# Designing a nanobody against Hsp20

The target is heat shock protein Hsp20 from Thermoplasmatales.

Target sequence: MYRPLKFYSNEFIKNINDRAQEIISFLYPPMTMYQENGYIYIDLDMPGFKKDNISVTLEKSYVVINASREINKGGTVFENQRPSKVFKRIQLPGEPDKNADVSAKYEDGVLHLSIPAKDVKSIKVE

Starting nanobody, numbered sequentially like the target: QVQLQESGGGLVQAGGSLRLSCAASAAISSFWAMGWYRQAPGKERAAAAAATNDGRIWAADSVKGRFTISRDNAKNTVYLQMNSLKPEDTAVYYCAAFDRYNVYKIYWGQGTQVTVSS

All structures and binding effects here come from computation, not experiment.

Variant 1. The starting nanobody is the first reference, and it has no reliable pose from which to read contacts. Do its mutations W32R (CDR1), F98I and Y104F (both CDR3) make it stickier to the target? Result: No, it is predicted to be less sticky. The variant cannot be placed reliably either, so contacts offer no explanation.

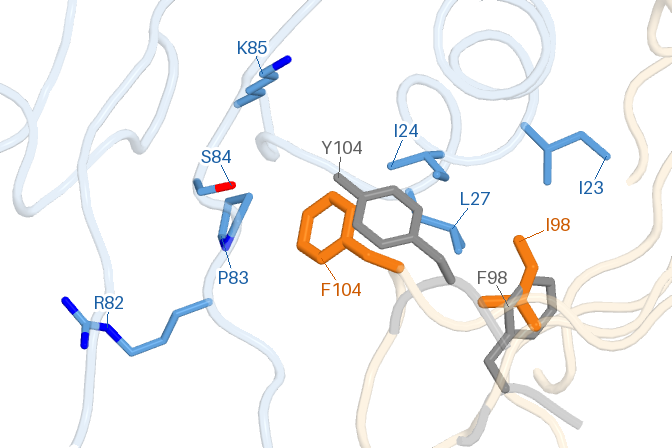
Y104F and F98I near target I23, I24 and P83, with old side chains gray, new ones orange and target residues blue. These views use one predicted model apiece and draw its polar contacts as dashes; only those that persist from model to model count as bonds in the text.

Variant 2. Do W32F (CDR1), N53F (CDR2) and R100Q (CDR3), again at positions without assignable contacts, leave binding unchanged? Result: No, predicted binding rises sharply, and this becomes the reference. In the pose that emerges, F32 rests against target I24, Y28 and P83, a nonpolar patch suited to a phenyl ring. F53 meets target Q81, and Q100 hydrogen-bonds to the backbone of target N80. Any of the three could be responsible.

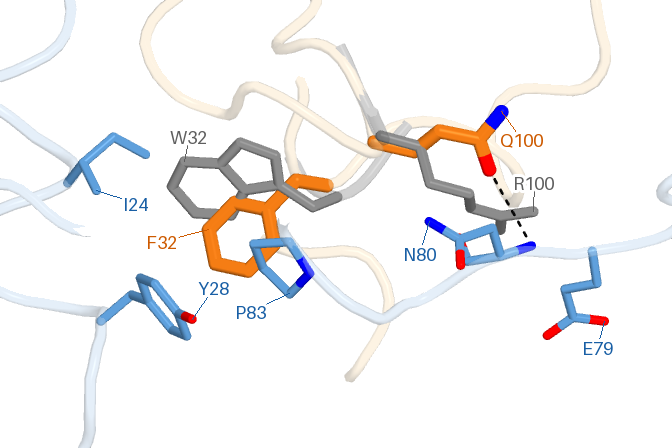
R100Q and W32F near target I24, Y28, N80 and P83, with the old binder superposed on the new pose.

Variant 3. In CDR3, F98 contacts target A20, I23 and I24, and N102 contacts target K85. Y104 lies against target A20, Q21, I24, V86 and F87, hydrogen-bonding to the F87 backbone. What is the likely effect of F98M, N102D and Y104L? Result: Likely a large loss in binding, with no dependable pose. Removing two rings and the tyrosine hydroxyl may cost more than an acid near target K85 can repay.

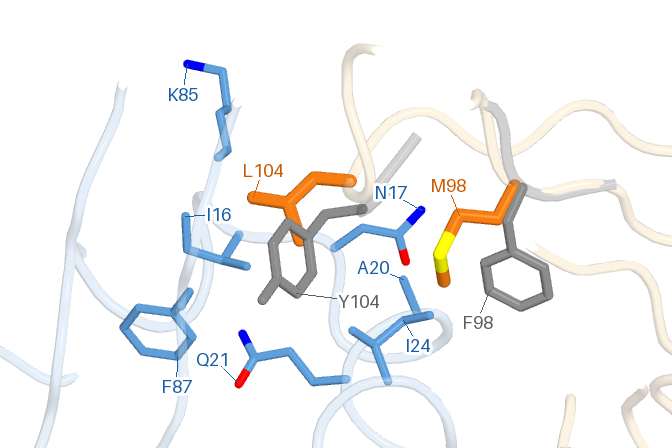
Y104L and F98M overlaid on the earlier pose, near target A20, Q21, I24 and F87.

Variant 4. W58 in CDR2 covers target I23 and F26, while F98 and I106 in CDR3 lie along the same helix, spanning target R19 to I24. Do W58N, F98H and I106L help or hurt? Result: They help, by prediction, and all three enter the reference. N58 hydrogen-bonds to the backbone of target F26, H98 keeps the old ring's partners, and L106 adds target I23. The pose shifts: the S29 and S30 backbones bond to target Q81 and framework Y37 to target E22, while A47 loses its contacts. The added hydrogen bonds may explain the gain.

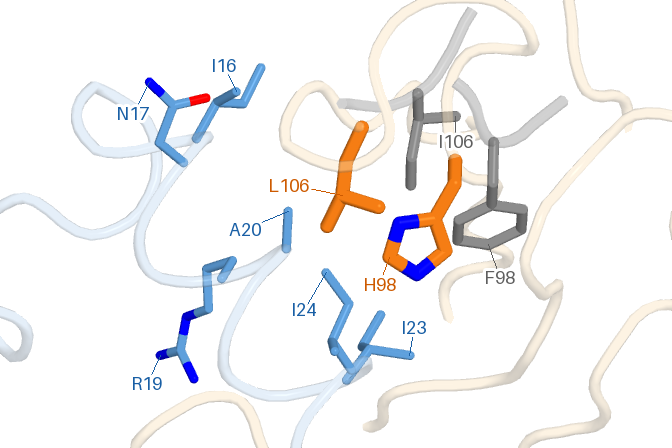
F98H and I106L beside target R19, A20, I23 and I24.

Variant 5. S30 in CDR1 bonds through its backbone to target Q81. In CDR3, Y101 touches target V77 and F78, and V103 sits among target I24 and Q81 to P83. Does binding get worse or better with S30Y, Y101R and V103S? Result: Much worse, most likely, and the pose becomes uncertain. Charged or polar groups at 101 and 103 probably suit their partly nonpolar surroundings poorly.

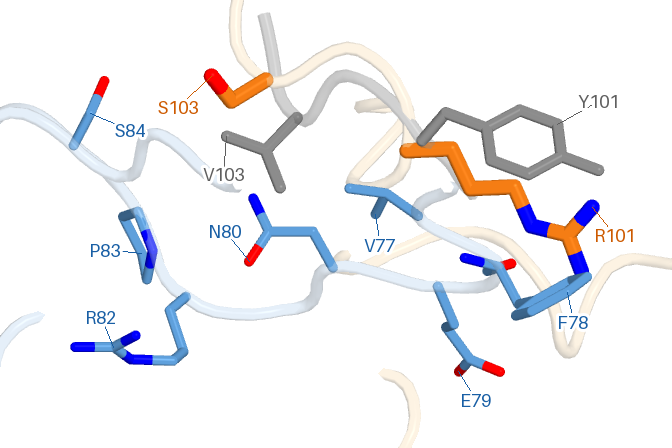
V103S and Y101R near target V77, F78, R82 and P83.

Variant 6. I57 in CDR2 grazes target L27, N58 bonds to the backbone of target F26, and L106 contacts target R19, A20 and I23. Does the I57M, N58L, L106V variant gain or lose affinity relative to the reference? Result: It loses much of its predicted affinity. M57 finds no lasting partner, L58 touches target F26 without the hydrogen bond, and the shorter V106 only brushes target A20. The pose moves, breaking the bonds from S29, S30 and Y37. Lost reach and lost hydrogen bonds plausibly both matter.

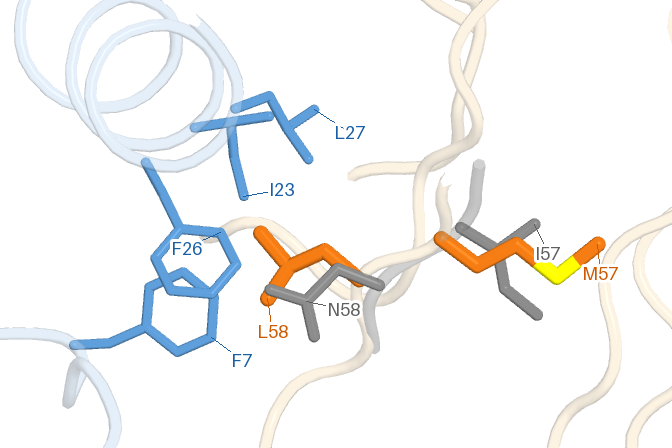
N58L and I57M near target I23, F26 and L27, with the old binder superposed on the new pose.

Variant 7. The S29 backbone bonds to target Q81, N58 bonds to the backbone of target F26, and D99 in CDR3 skims target N80. Do S29E, N58D and D99N make the binder stickier? Result: No, it is modelled as far less sticky, with no clear placement. Unlike asparagine, aspartate cannot donate a side-chain hydrogen bond, and its charge may be unwelcome beside target F26.

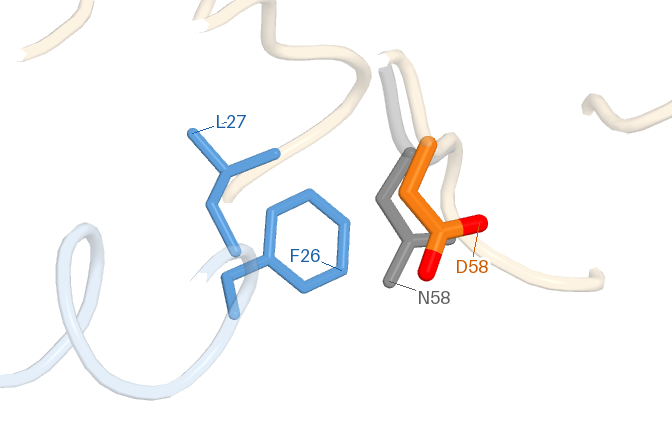
N58D overlaid on the earlier pose, beside target F26 and L27.

Variant 8. R56 in CDR2 contacts target P30, I57 grazes target L27, and L106 lies on the target helix. Do R56Y, I57V and L106I leave binding unchanged? Result: No, predicted binding falls steeply and the pose is unresolved. Isoleucine at 106 supported a pose in variant 2, so suspicion falls more on the CDR2 mutations.

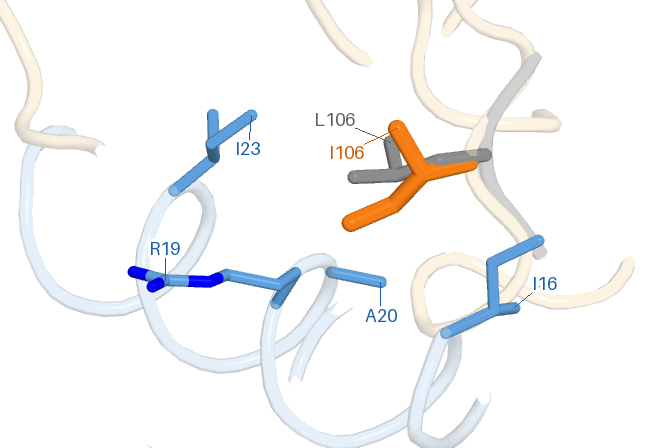
L106I overlaid on the earlier pose, near target R19, A20 and I23.

Variant 9. A33 in CDR1 lightly touches target I23 and L27. In CDR2, A50 contacts target L27 and R56 contacts target P30. What is the likely effect of A33L, A50W and R56F? Result: Likely a large loss in binding, without a trustworthy pose. The alanines already reach the helix, so larger side chains may crowd it, though losing R56 could also be responsible.

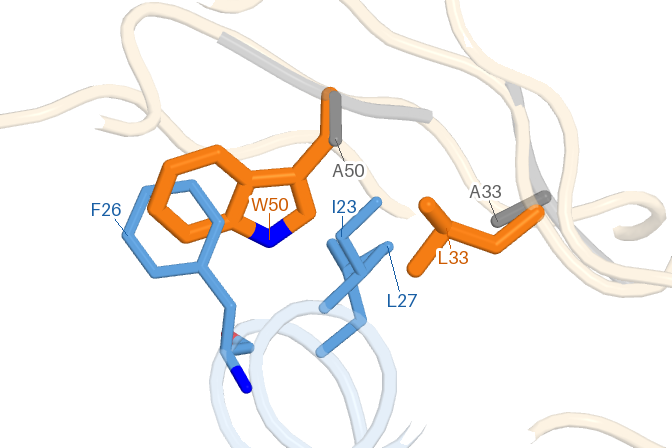
A50W and A33L overlaid on the earlier pose, near target I23, F26 and L27.

Variant 10. F31 in CDR1 brushes target Q81, I57 brushes target L27, and V103 contacts target I24 and Q81 to P83. Do F31L, I57V and V103P help or hurt? Result: They are predicted to help, and this becomes the reference. L31 has no steady partner, V57 stays peripheral, and P103 settles against target Y28 and P83. The pose shifts, giving framework E44 a salt bridge to target R19 and bringing A47 and A50 onto target I23, while S30 and Y37 lose their hydrogen bonds. Proline may stiffen CDR3 favorably, but its effect is not isolated. The presence of I57V here makes R56Y the likelier problem in variant 8.

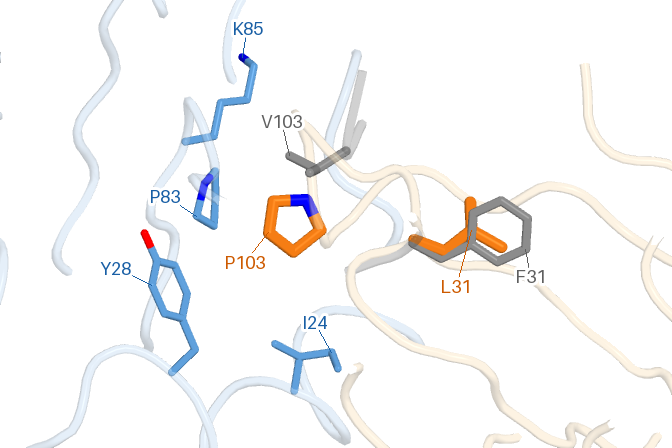
V103P and F31L near target I24, Y28 and P83, with the old binder superposed on the new pose.

Variant 11. N102 now bonds to the backbone of target N15 and touches target K85, while P103 meets target Y28 and P83. Y104 nestles among target I16, Q21, I24 and K85 to F87, bonding to the N17 and F87 backbones. Does binding get worse or better with N102E, P103E and Y104F? Result: Far worse, most likely, and no convincing pose remains. Phenylalanine lacks the hydroxyl that can bond to target F87, and the glutamates put charge where an amide and a nonpolar ring seem to fit.

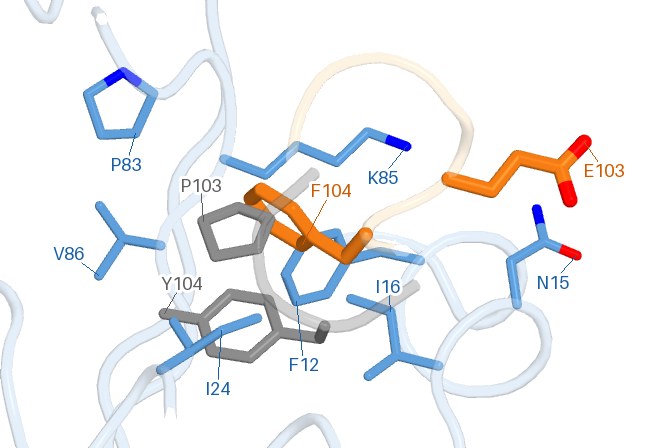
Y104F and P103E near target I16, I24, P83 and K85.

Variant 12. R56 now lies against target L27 and bonds to its backbone, N102 bonds to the backbone of target N15, and L106 touches target N17 and A20. Does the R56I, N102S, L106F variant gain or lose affinity? Result: It loses predicted affinity heavily and cannot be placed with confidence. Isoleucine has no side-chain hydrogen-bond donor, and serine may be too short to replace asparagine.

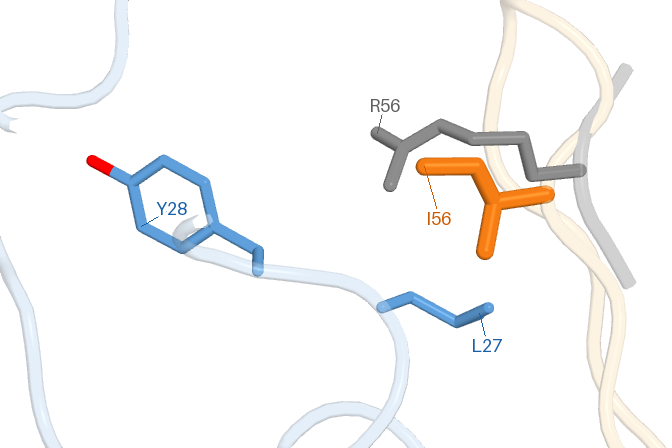
R56I overlaid on the earlier pose, beside target L27 and Y28.

Variant 13. F53 contacts target Q81, R56 holds target L27, and L106 meets target N17 and A20. Do F53L, R56N and L106H make the binder stickier? Result: No, it is expected to be much less sticky, and its pose is uncertain. Asparagine can donate hydrogen bonds but may lack arginine's reach, and histidine may fit poorly against target A20.

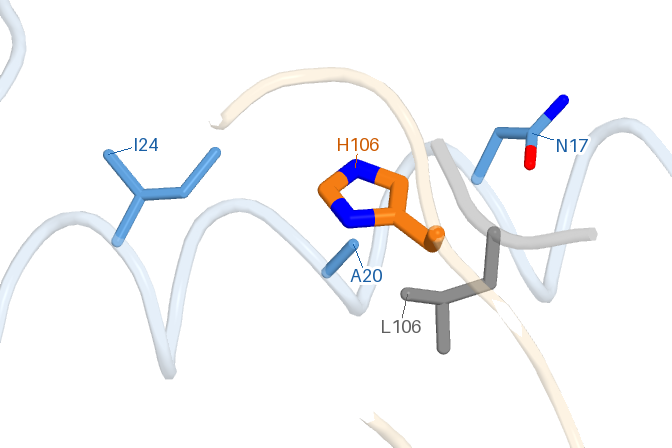
L106H near target N17, A20 and I24.

Variant 14. Q100 skims target N80, R82 and P83. Y101 contacts target I71 and N80 and bonds through its backbone to target S84, while N102 bonds to the backbone of target N15. Do Q100F, Y101F and N102A leave binding unchanged? Result: No, computed binding drops sharply, leaving no reliable pose. F101 could in principle keep the backbone bonds, so the lost amide at 102 or the added bulk at 100 may matter more.

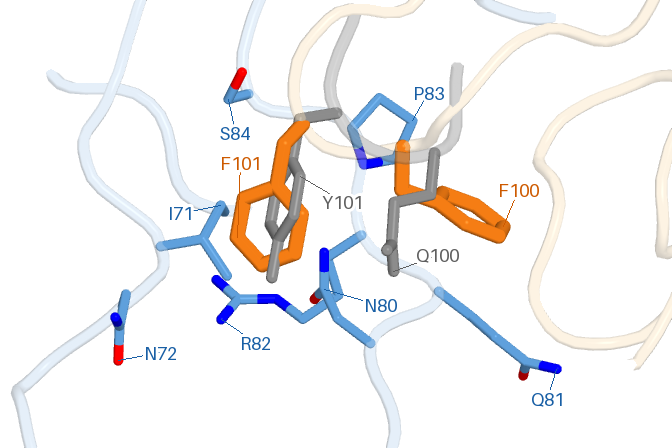
Y101F and Q100F near target I71, N80, R82 and S84.

Variant 15. T52 and R56 in CDR2 both press on target L27, and Y101 engages target I71, N80 and S84. What is the likely effect of T52S, R56T and Y101V? Result: Likely a large loss in binding. The pose shifts, S52 and T56 merely graze target L27, and V101 touches target F7 in place of the loop. N58 also loses its hold on target I23 and L27. The smaller side chains seem to loosen both areas, despite new bonds from framework Y37 and R45 to target R19.

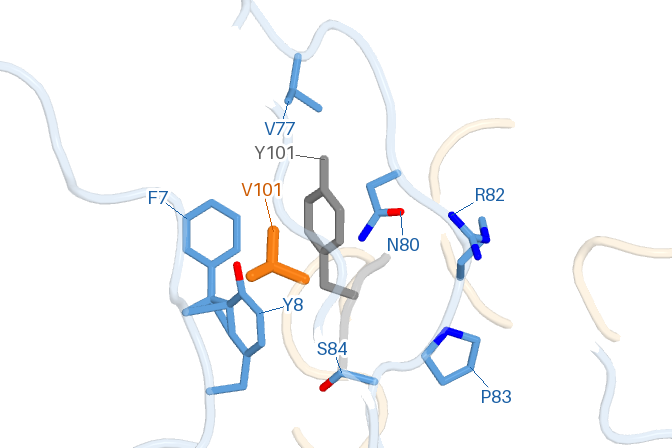
Y101V near target F7, N80, P83 and S84.

Variant 16. S29 lightly touches target Q81, F53 rests against that same residue, and P103 contacts target Y28 and P83. Do S29G, F53Y and P103N help or hurt? Result: They hurt predicted binding badly, and the pose is lost. As in variants 5 and 11, a polar side chain at 103 may be ill suited to this nonpolar patch.

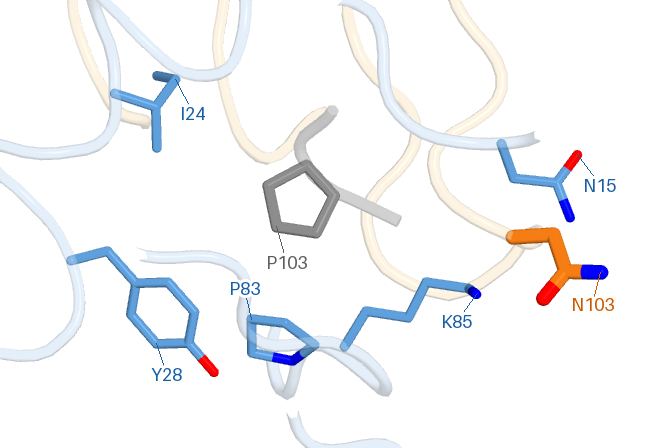
P103N overlaid on the earlier pose, near target I24, Y28 and P83.

Variant 17. N58 contacts target I23, F26 and L27 and bonds to the I23 backbone. H98 touches target A20 and I24, and P103 touches target Y28 and P83. Does binding get worse or better with N58W, H98Y and P103V? Result: Much worse, most likely. W58 keeps the packing but not the hydrogen bond, Y98 adds target I23, and V103 trades target Y28 for I24. Framework Y37 and R45 gain bonds to target R19. The missing bond at 58 may contribute, but these contacts do not explain so large a drop.

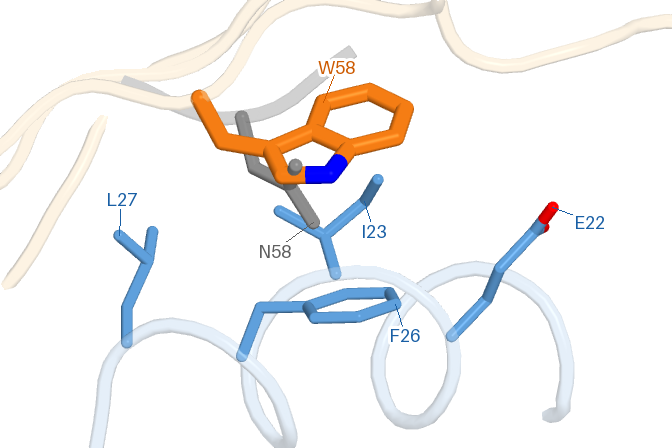
N58W beside target E22, I23, F26 and L27.

The best design overall is variant 10, which carries F31L, W32F, N53F, I57V, W58N, F98H, R100Q, V103P and I106L. It is predicted to bind far better than the start, with moderate confidence in its interface.

Final sequence: QVQLQESGGGLVQAGGSLRLSCAASAAISSLFAMGWYRQAPGKERAAAAAATFDGRVNAADSVKGRFTISRDNAKNTVYLQMNSLKPEDTAVYYCAAHDQYNPYKLYWGQGTQVTVSS

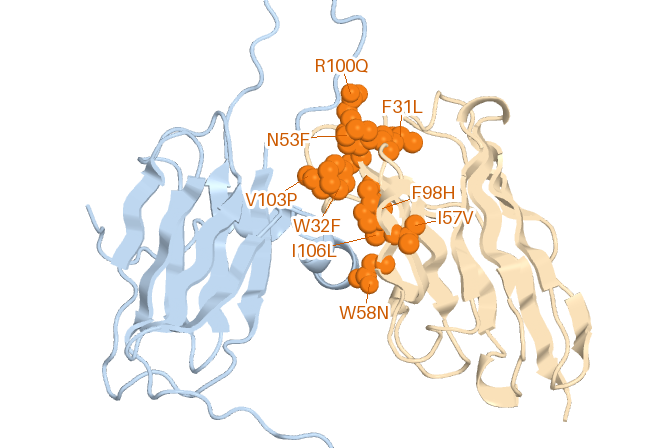
The whole final complex, with the target pale blue, the binder pale orange and side chains that differ from the start as orange spheres.

What does this target want from a binder? Because the mutations came in threes, each preference is an inference. The predictions favor covering the target helix from R19 to L27 while CDR3 engages the loop and strand from N80 to F87. Along the helix, they favor small residues at binder positions 47 and 50, threonine at 52, a compact ring at 98, leucine at 106 and an acid at 44 facing target R19. The target's nonpolar patch of I24, Y28 and P83 suits F32 and P103, and target Q81 suits the ring of F53.

They also favor hydrogen bonds to the target backbone, made by the binder's R56, N58, N102 and Y104 side chains and by the main chain of Y101. They disfavor replacing R56, Y101, N102 or Y104, putting polar residues at 103, adding bulk at 33 and 50, and giving up the amide at 58.